Scientist: What is the target?

Colleague: A DUF4286 family protein from Planctomycetota, or possibly one domain of it. The site is a helical stretch and a neighbouring strand, met by the sheet of a 94-residue minibinder.

Scientist: The target sequence is: MNAPALYEVEATFADHTVAERWVRWMLDEHITEVCRCGATMGRLIRIDGEKVRYVAQYEFASPGQLENYLQHHAPRLRAEGASRFPLELVSYSRRTGIILRPGG

The starting binder is: SDDADAVTLTRRVGGREYPATLPRRRVAFEAVAPGGVVLVLASPDFFAFRTEDGDYVLVVTDPDGKDHAFHIEARDLTPEEIAERFREAIAEVR

Backbone model:
Amino acid sequence: MNAPALYEVEATFADHTVAERWVRWMLDEHITEVCRCGATMGRLIRIDGEKVRYVAQYEFASPGQLENYLQHHAPRLRAEGASRFPLELVSYSRRTGIILRPGG
Amino acid sequence: SDDADAVTLTRRVGGREYPATLPRRRVAFEAVAPGGVVLVLASPDFFAFRTEDGDYVLVVTDPDGKDHAFHIEARDLTPEEIAERFREAIAEVR
């Protein structure tokens, strides 16, 4: 597998104030840590609509690199997130994929 | 490792229970941030960490990618009972 891999984390909030704190933490700290742990890029997207919803997108050089991240790094980083933002306050949905073009 | 760096589990041999001590490094990552996060299970589909209160939070990702959290009060539970609660929660989400 030589194609880049995509890892997306969608976060949904009921409370705008909690979401603002989460966004700051994501932009100031967490995305950088994911990239230090193997992602080749990361970005945060505010999803249009009435729901308070964001998507963090990460690219990895290959599905194997994403798998390595999910096995060896993600649990610690996710545990830190869950400690700061308990799952009563944020609902997460995750997905992975292959980047077909361009970039891959 | 010493007692401060170990996780104790109960293992079963021939129908008898024996305590087993595992080094913390074999069970948890070092990603203990200020605030007391101690990771005790790690896989792509689930993880668990120990809270400052001594309980556990287990997060399990279902096949559709949605996270489910379980709070497991550990105060009066043996390690085997805690492990059974983890297994039950993982099975419930699957």

Colleague: All structures and outcomes here are a model's predictions, plausible but untested. Each mutant alters the binder and is compared with the incumbent, the best design so far.

Scientist: Take L39K+D64N+K66N. Leu39 rests on target Arg76, while Asp64 and Lys66 graze the strand around target Ser93. True or false: predicted binding weakens.

Colleague: True, greatly, and the model cannot place the binder reliably. Lysine beside target Arg76 may be repelled, though the changes cannot be separated.

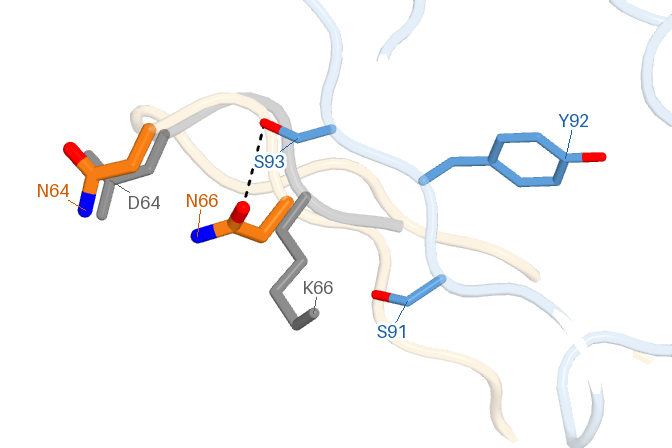
K66N and D64N near target Ser91, Tyr92 and Ser93, with old side chains gray, new ones orange and the target blue. In every panel, a dashed line is a polar contact in that particular model; some don't hold up in repeat predictions, and the text doesn't count them.

Scientist: Would A31L+F47V+D64E help or hurt? Ala31 has no lasting contact, Phe47 lies on target Arg78 and Ala79, and Asp64 brushes target Ser93 and Arg94.

Colleague: Hurt badly, by prediction, leaving the docking uncertain. Valine may be too short to cover the helix as the ring does.

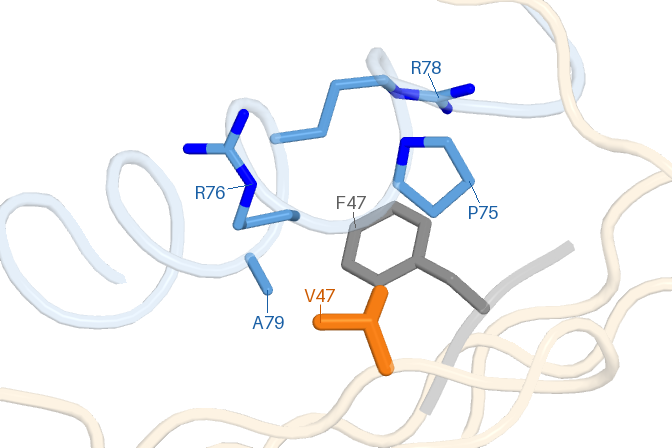
F47V overlaid on the earlier pose, by target Arg78 and Ala79.

Scientist: Will the target be bound less tightly after K66V+R87A? Lys66 skims target Ser91, Tyr92 and Ser93; Arg87 has no steady partner.

Colleague: No, more tightly in the model, so this becomes the incumbent. Val66 just reaches target Tyr92 and Ser93, and Ala87 makes no contact. Valine suits strands and may steady the one that pairs with the target.

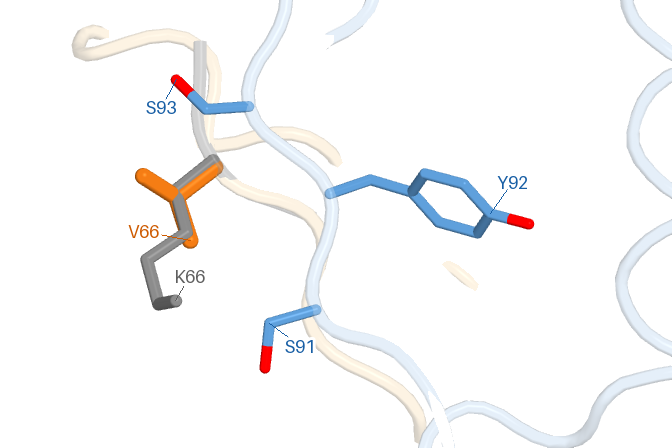
K66V beside target Ser91, Tyr92 and Ser93.

Scientist: In R16E+F49L+D64N, the old Arg16 forms a salt bridge with target Glu67, Phe49 covers target Ala79, Ala82 and Ser83, and Asp64 grazes the target strand. True or false: modelled affinity falls.

Colleague: True, steeply. The bridge disappears, Leu49 keeps only target Ala79, and binder Val37 loses its contact with that alanine. Asn64 still grazes the strand. Lost charge pairing and thinner packing could both matter.

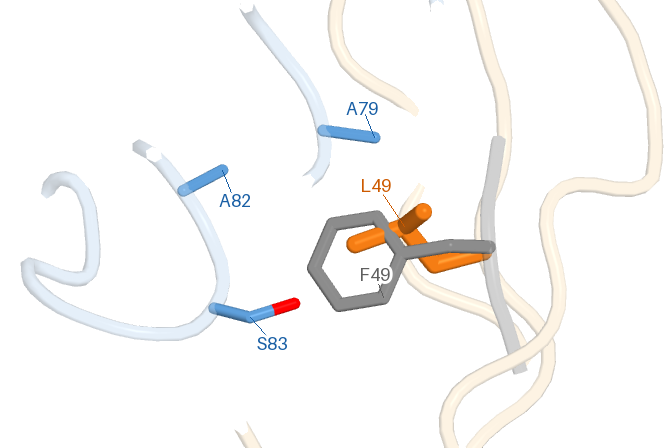
F49L against target Ala79, Ala82 and Ser83.

Scientist: Would L39T+F47L+D64L help or hurt? Leu39 meets target Pro75 and Arg76, Phe47 spans target Pro75, Arg78, Ala79 and Ala82, and Asp64 sits at the edge.

Colleague: It is predicted to hurt greatly, with no dependable arrangement. Shrinking two neighbouring hydrophobic side chains probably leaves the target helix poorly covered.

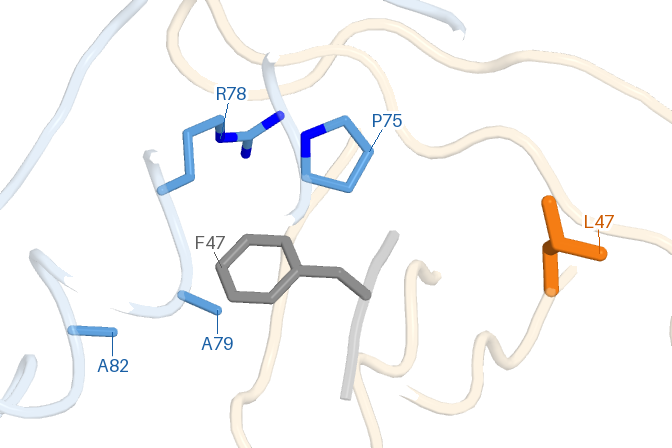
F47L overlaid on the earlier pose, by target Pro75, Arg78, Ala79 and Ala82.

Scientist: Will binding loosen after A31V+A69G+E84A? Of these, only Ala69 has a steady contact, with target Leu87.

Colleague: No, it is expected to tighten, and these changes carry forward. Gly69 only just reaches target Leu87, while Val31 and Ala84 stay clear. The contacts don't explain the gain.

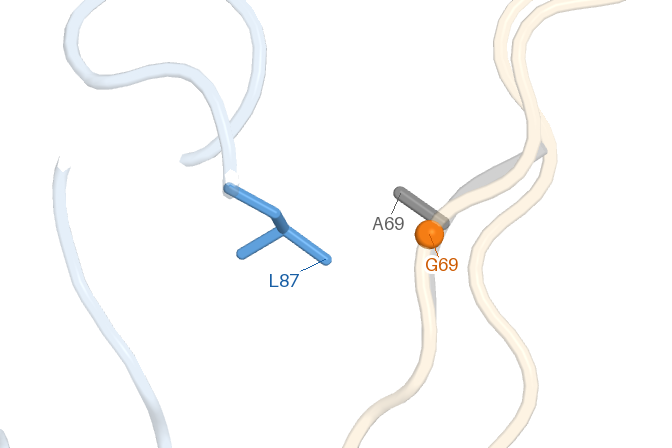
A69G beside target Leu87.

Scientist: Consider A42L+S43K. Ala42 sits against target Pro75, and Ser43 brushes that proline and target Leu70. True or false: computed binding is weaker.

Colleague: True, far weaker, and the binder's position becomes doubtful. Two larger side chains may crowd a close approach to the proline.

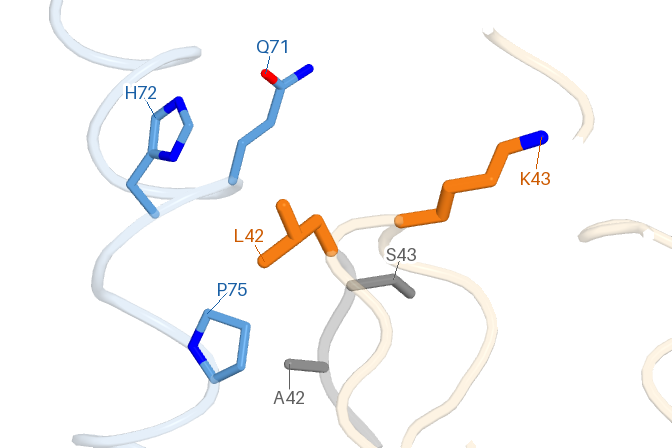
A42L and S43K overlaid on the earlier pose, near target Gln71, His72 and Pro75.

Scientist: Would F47I+F49R+G69L help or hurt? The phenylalanines cover the target helix from Pro75 to Ser83, and Gly69 skims target Leu87.

Colleague: Hurt severely; the model finds no convincing complex. Both rings go and a charge lands by target alanines, which likely spoils the hydrophobic patch.

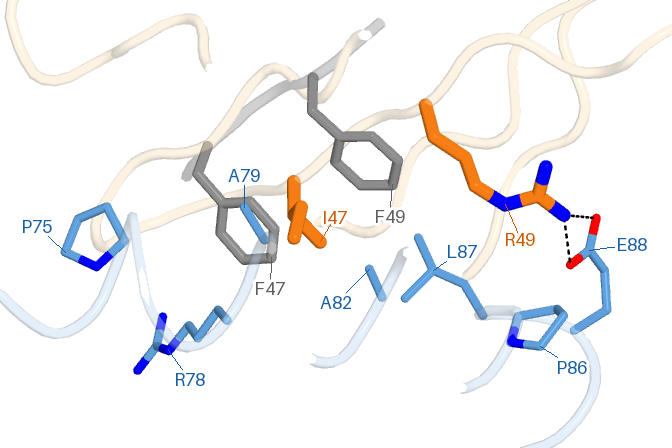
F47I and F49R near target Pro75, Arg78, Ala79, Ala82 and Leu87.

Scientist: Will the target be held less tightly after F49W+D67Y? Phe49 lies over target Ala79, Ala82 and Ser83. Asp67 forms salt bridges with target Arg78 and Arg94 and a backbone hydrogen bond with target Tyr92.

Colleague: Yes, much less by prediction, with the docking unresolved. Tyrosine cannot balance the arginines' charge, and tryptophan may be too large.

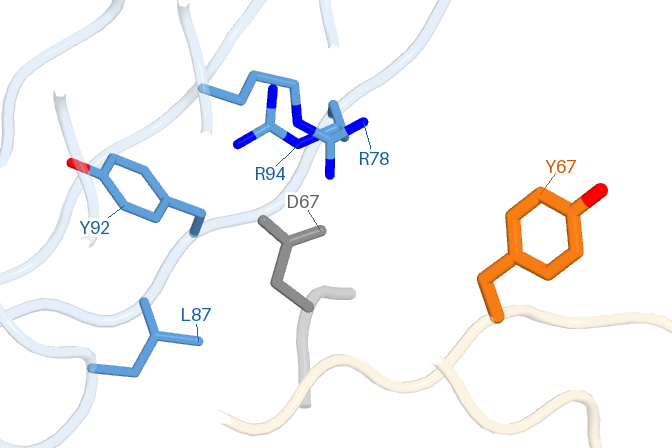
D67Y overlaid on the earlier pose, by target Arg78, Leu87, Tyr92 and Arg94.

Scientist: Now R26I+T61F. Arg26 has no lasting contact; Thr61 hydrogen-bonds to target Arg78 and leans on target Arg94. True or false: predicted affinity drops.

Colleague: True, sharply, and no placement is trustworthy. Phenylalanine lacks the hydroxyl and may crowd the arginines.

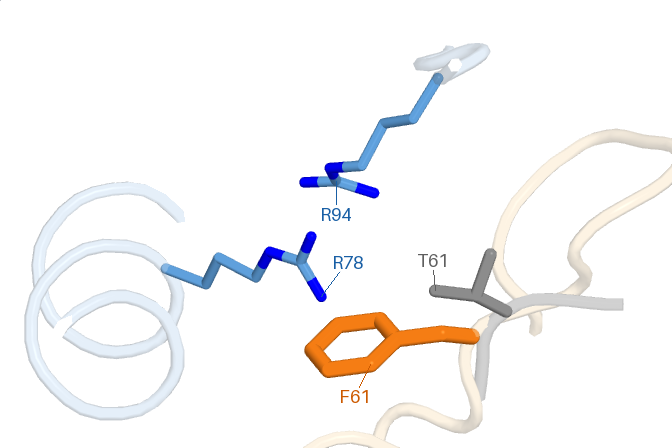
T61F beside target Arg78 and Arg94.

Scientist: Would R26H+D67W+G69W help or hurt? Arg26 has no partner, Asp67 pairs with both those arginines, and Gly69 grazes target Leu87.

Colleague: Hurt heavily in the model, which cannot settle on a complex. Losing the carboxylate is again a suspect, as is the bulk of two tryptophans.

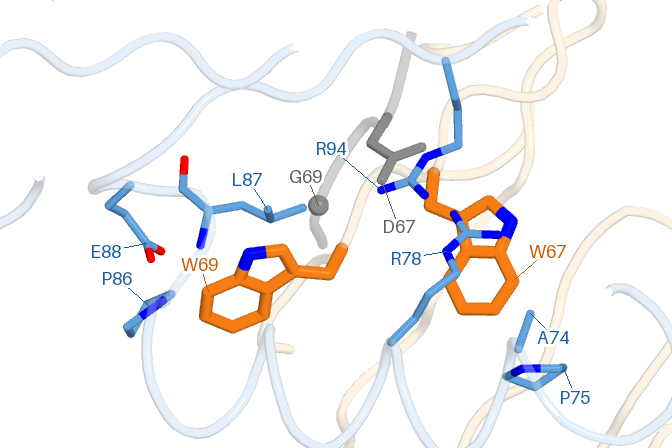
D67W and G69W overlaid on the earlier pose, near target Arg78, Leu87 and Arg94.

Scientist: Will binding weaken after A42S+F49H+G69S? The old residues meet target Pro75, the patch around target Ala82 and, lightly, target Leu87.

Colleague: Yes, a large loss is predicted, with an unclear binding mode. Polar groups facing mostly nonpolar surface would probably give up water without gaining partners.

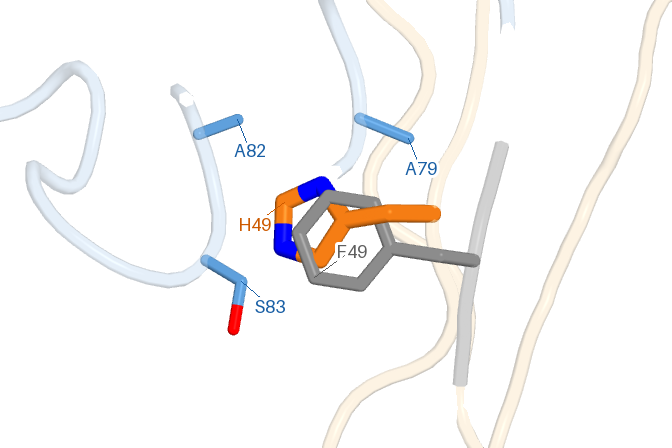
F49H by target Ala79, Ala82 and Ser83.

Scientist: What about R26E+F47M? Arg26 makes no steady contact, and Phe47 lies along the target helix. True or false: modelled binding declines.

Colleague: True, greatly, and the docking is unreliable. Flexible methionine may be a poor substitute for a flat ring, though the charge reversal could contribute.

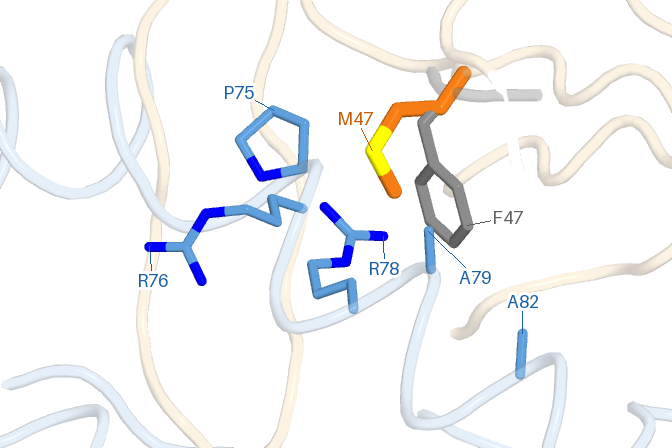
F47M overlaid on the earlier pose, by target Pro75, Arg78, Ala79 and Ala82.

Scientist: Would R26P+F49E+V59T help or hurt? Arg26 has no partner, Phe49 covers the target alanines, and Val59 presses on target Leu87.

Colleague: Hurt a great deal, by prediction, and no clear complex emerges. Two hydrophobic contacts turn polar, and proline may also distort its loop.

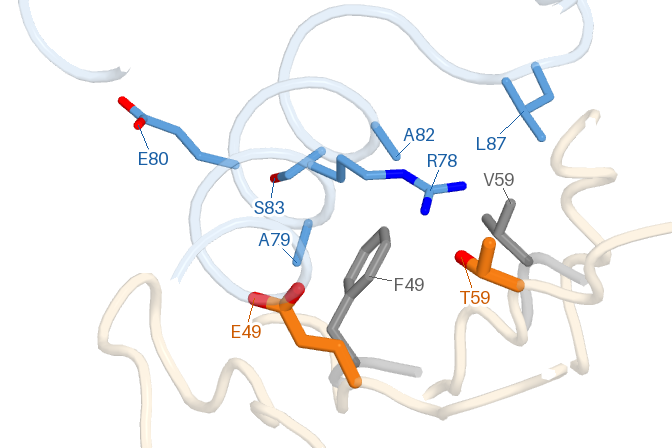
F49E and V59T overlaid on the earlier pose, near target Ala79, Ala82, Ser83 and Leu87.

Scientist: Will the target be bound less tightly after A33L+P34E+V37A? None of these holds a steady contact in the incumbent.

Colleague: No, more tightly in the model, making this the incumbent. Leu33 lies against target Ala79 and Glu80, and Ala37 brushes target Ser83. Glu34 forms a salt bridge with target Arg84 and a backbone hydrogen bond to target Glu80. The wider interface plausibly outweighs its closeness to the like charges of target Glu29 and Glu80.

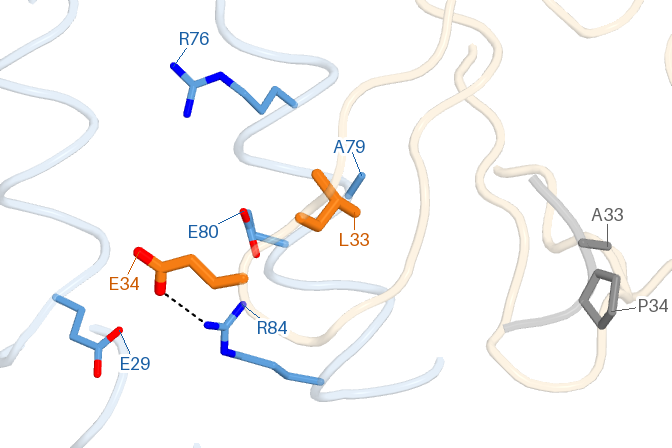
P34E and A33L near target Glu29, Ala79, Glu80 and Arg84, with the old binder overlaid on the new pose.

Scientist: In V27I+V38A, neither valine has a lasting target contact. True or false: computed affinity falls.

Colleague: True, by a wide margin. The replacements make no steady contact either, so the interface offers no explanation. The binder's own packing may suffer.

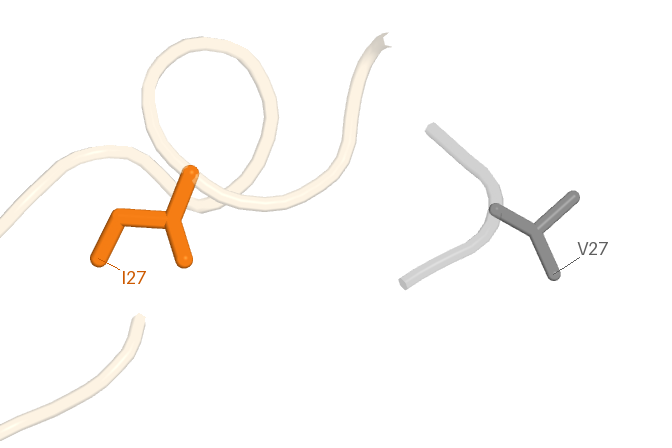
V27I, with the old binder overlaid on the new pose and no target residue nearby.

Scientist: Would R11F+A28I help or hurt? Neither Arg11 nor Ala28 engages the target.

Colleague: Hurt, by prediction, though less drastically. The new residues also stay clear, so contacts cannot account for it.

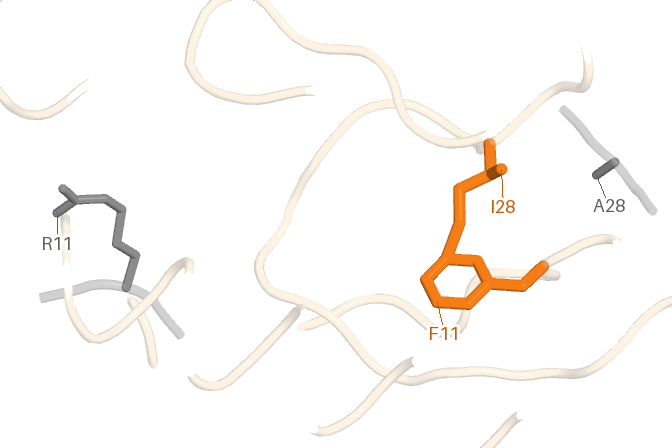
R11F and A28I, with the old binder overlaid on the new pose and no target residue nearby.

Scientist: Which design comes out best?

Colleague: The one carrying A31V+A33L+P34E+V37A+K66V+A69G+E84A+R87A. It is predicted to bind far better than the start, and the model is confident of its interface.

Its sequence is: SDDADAVTLTRRVGGREYPATLPRRRVAFEVVLEGGAVLVLASPDFFAFRTEDGDYVLVVTDPDGVDHGFHIEARDLTPEEIAARFAEAIAEVR

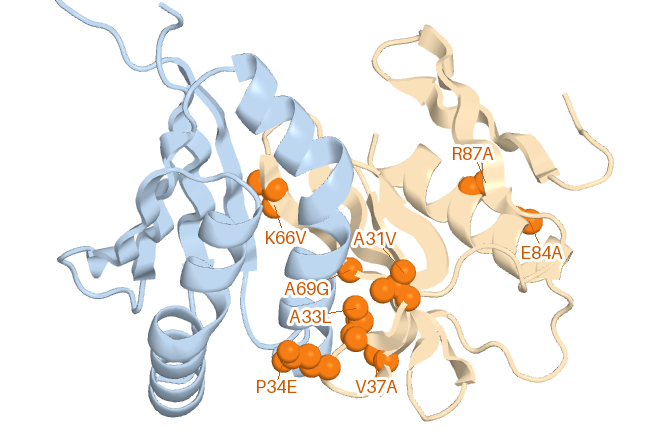
The final complex, target pale blue and binder pale orange, with side chains that differ from the start as orange spheres.

Scientist: So what does this target want from a binder?

Colleague: The predictions favor hydrophobic cover for its helix: binder Phe47 and Phe49 over target Ala79 and Ala82, Leu39 on target Arg76, small Ala42 on target Pro75, and Pro44 by target Leu70 and Gln71. Binder Val59 covers target Leu87, and Leu33 and Glu34 extend the interface to target Glu80 and Arg84.

Target Arg78 and Arg94 suit polar partners, the binder's acidic Asp67 and hydroxyl-bearing Thr61. The backbones of binder Gly65 and Asp67 pair with the target strand at Arg94 and Tyr92.

Because changes come in groups, single positions remain uncertain. Still, the predictions argue against replacing either phenylalanine or Asp67, adding bulk at binder positions 42, 61 or 69, making the hydrophobic contacts polar, or assuming that residues away from the interface are free to change.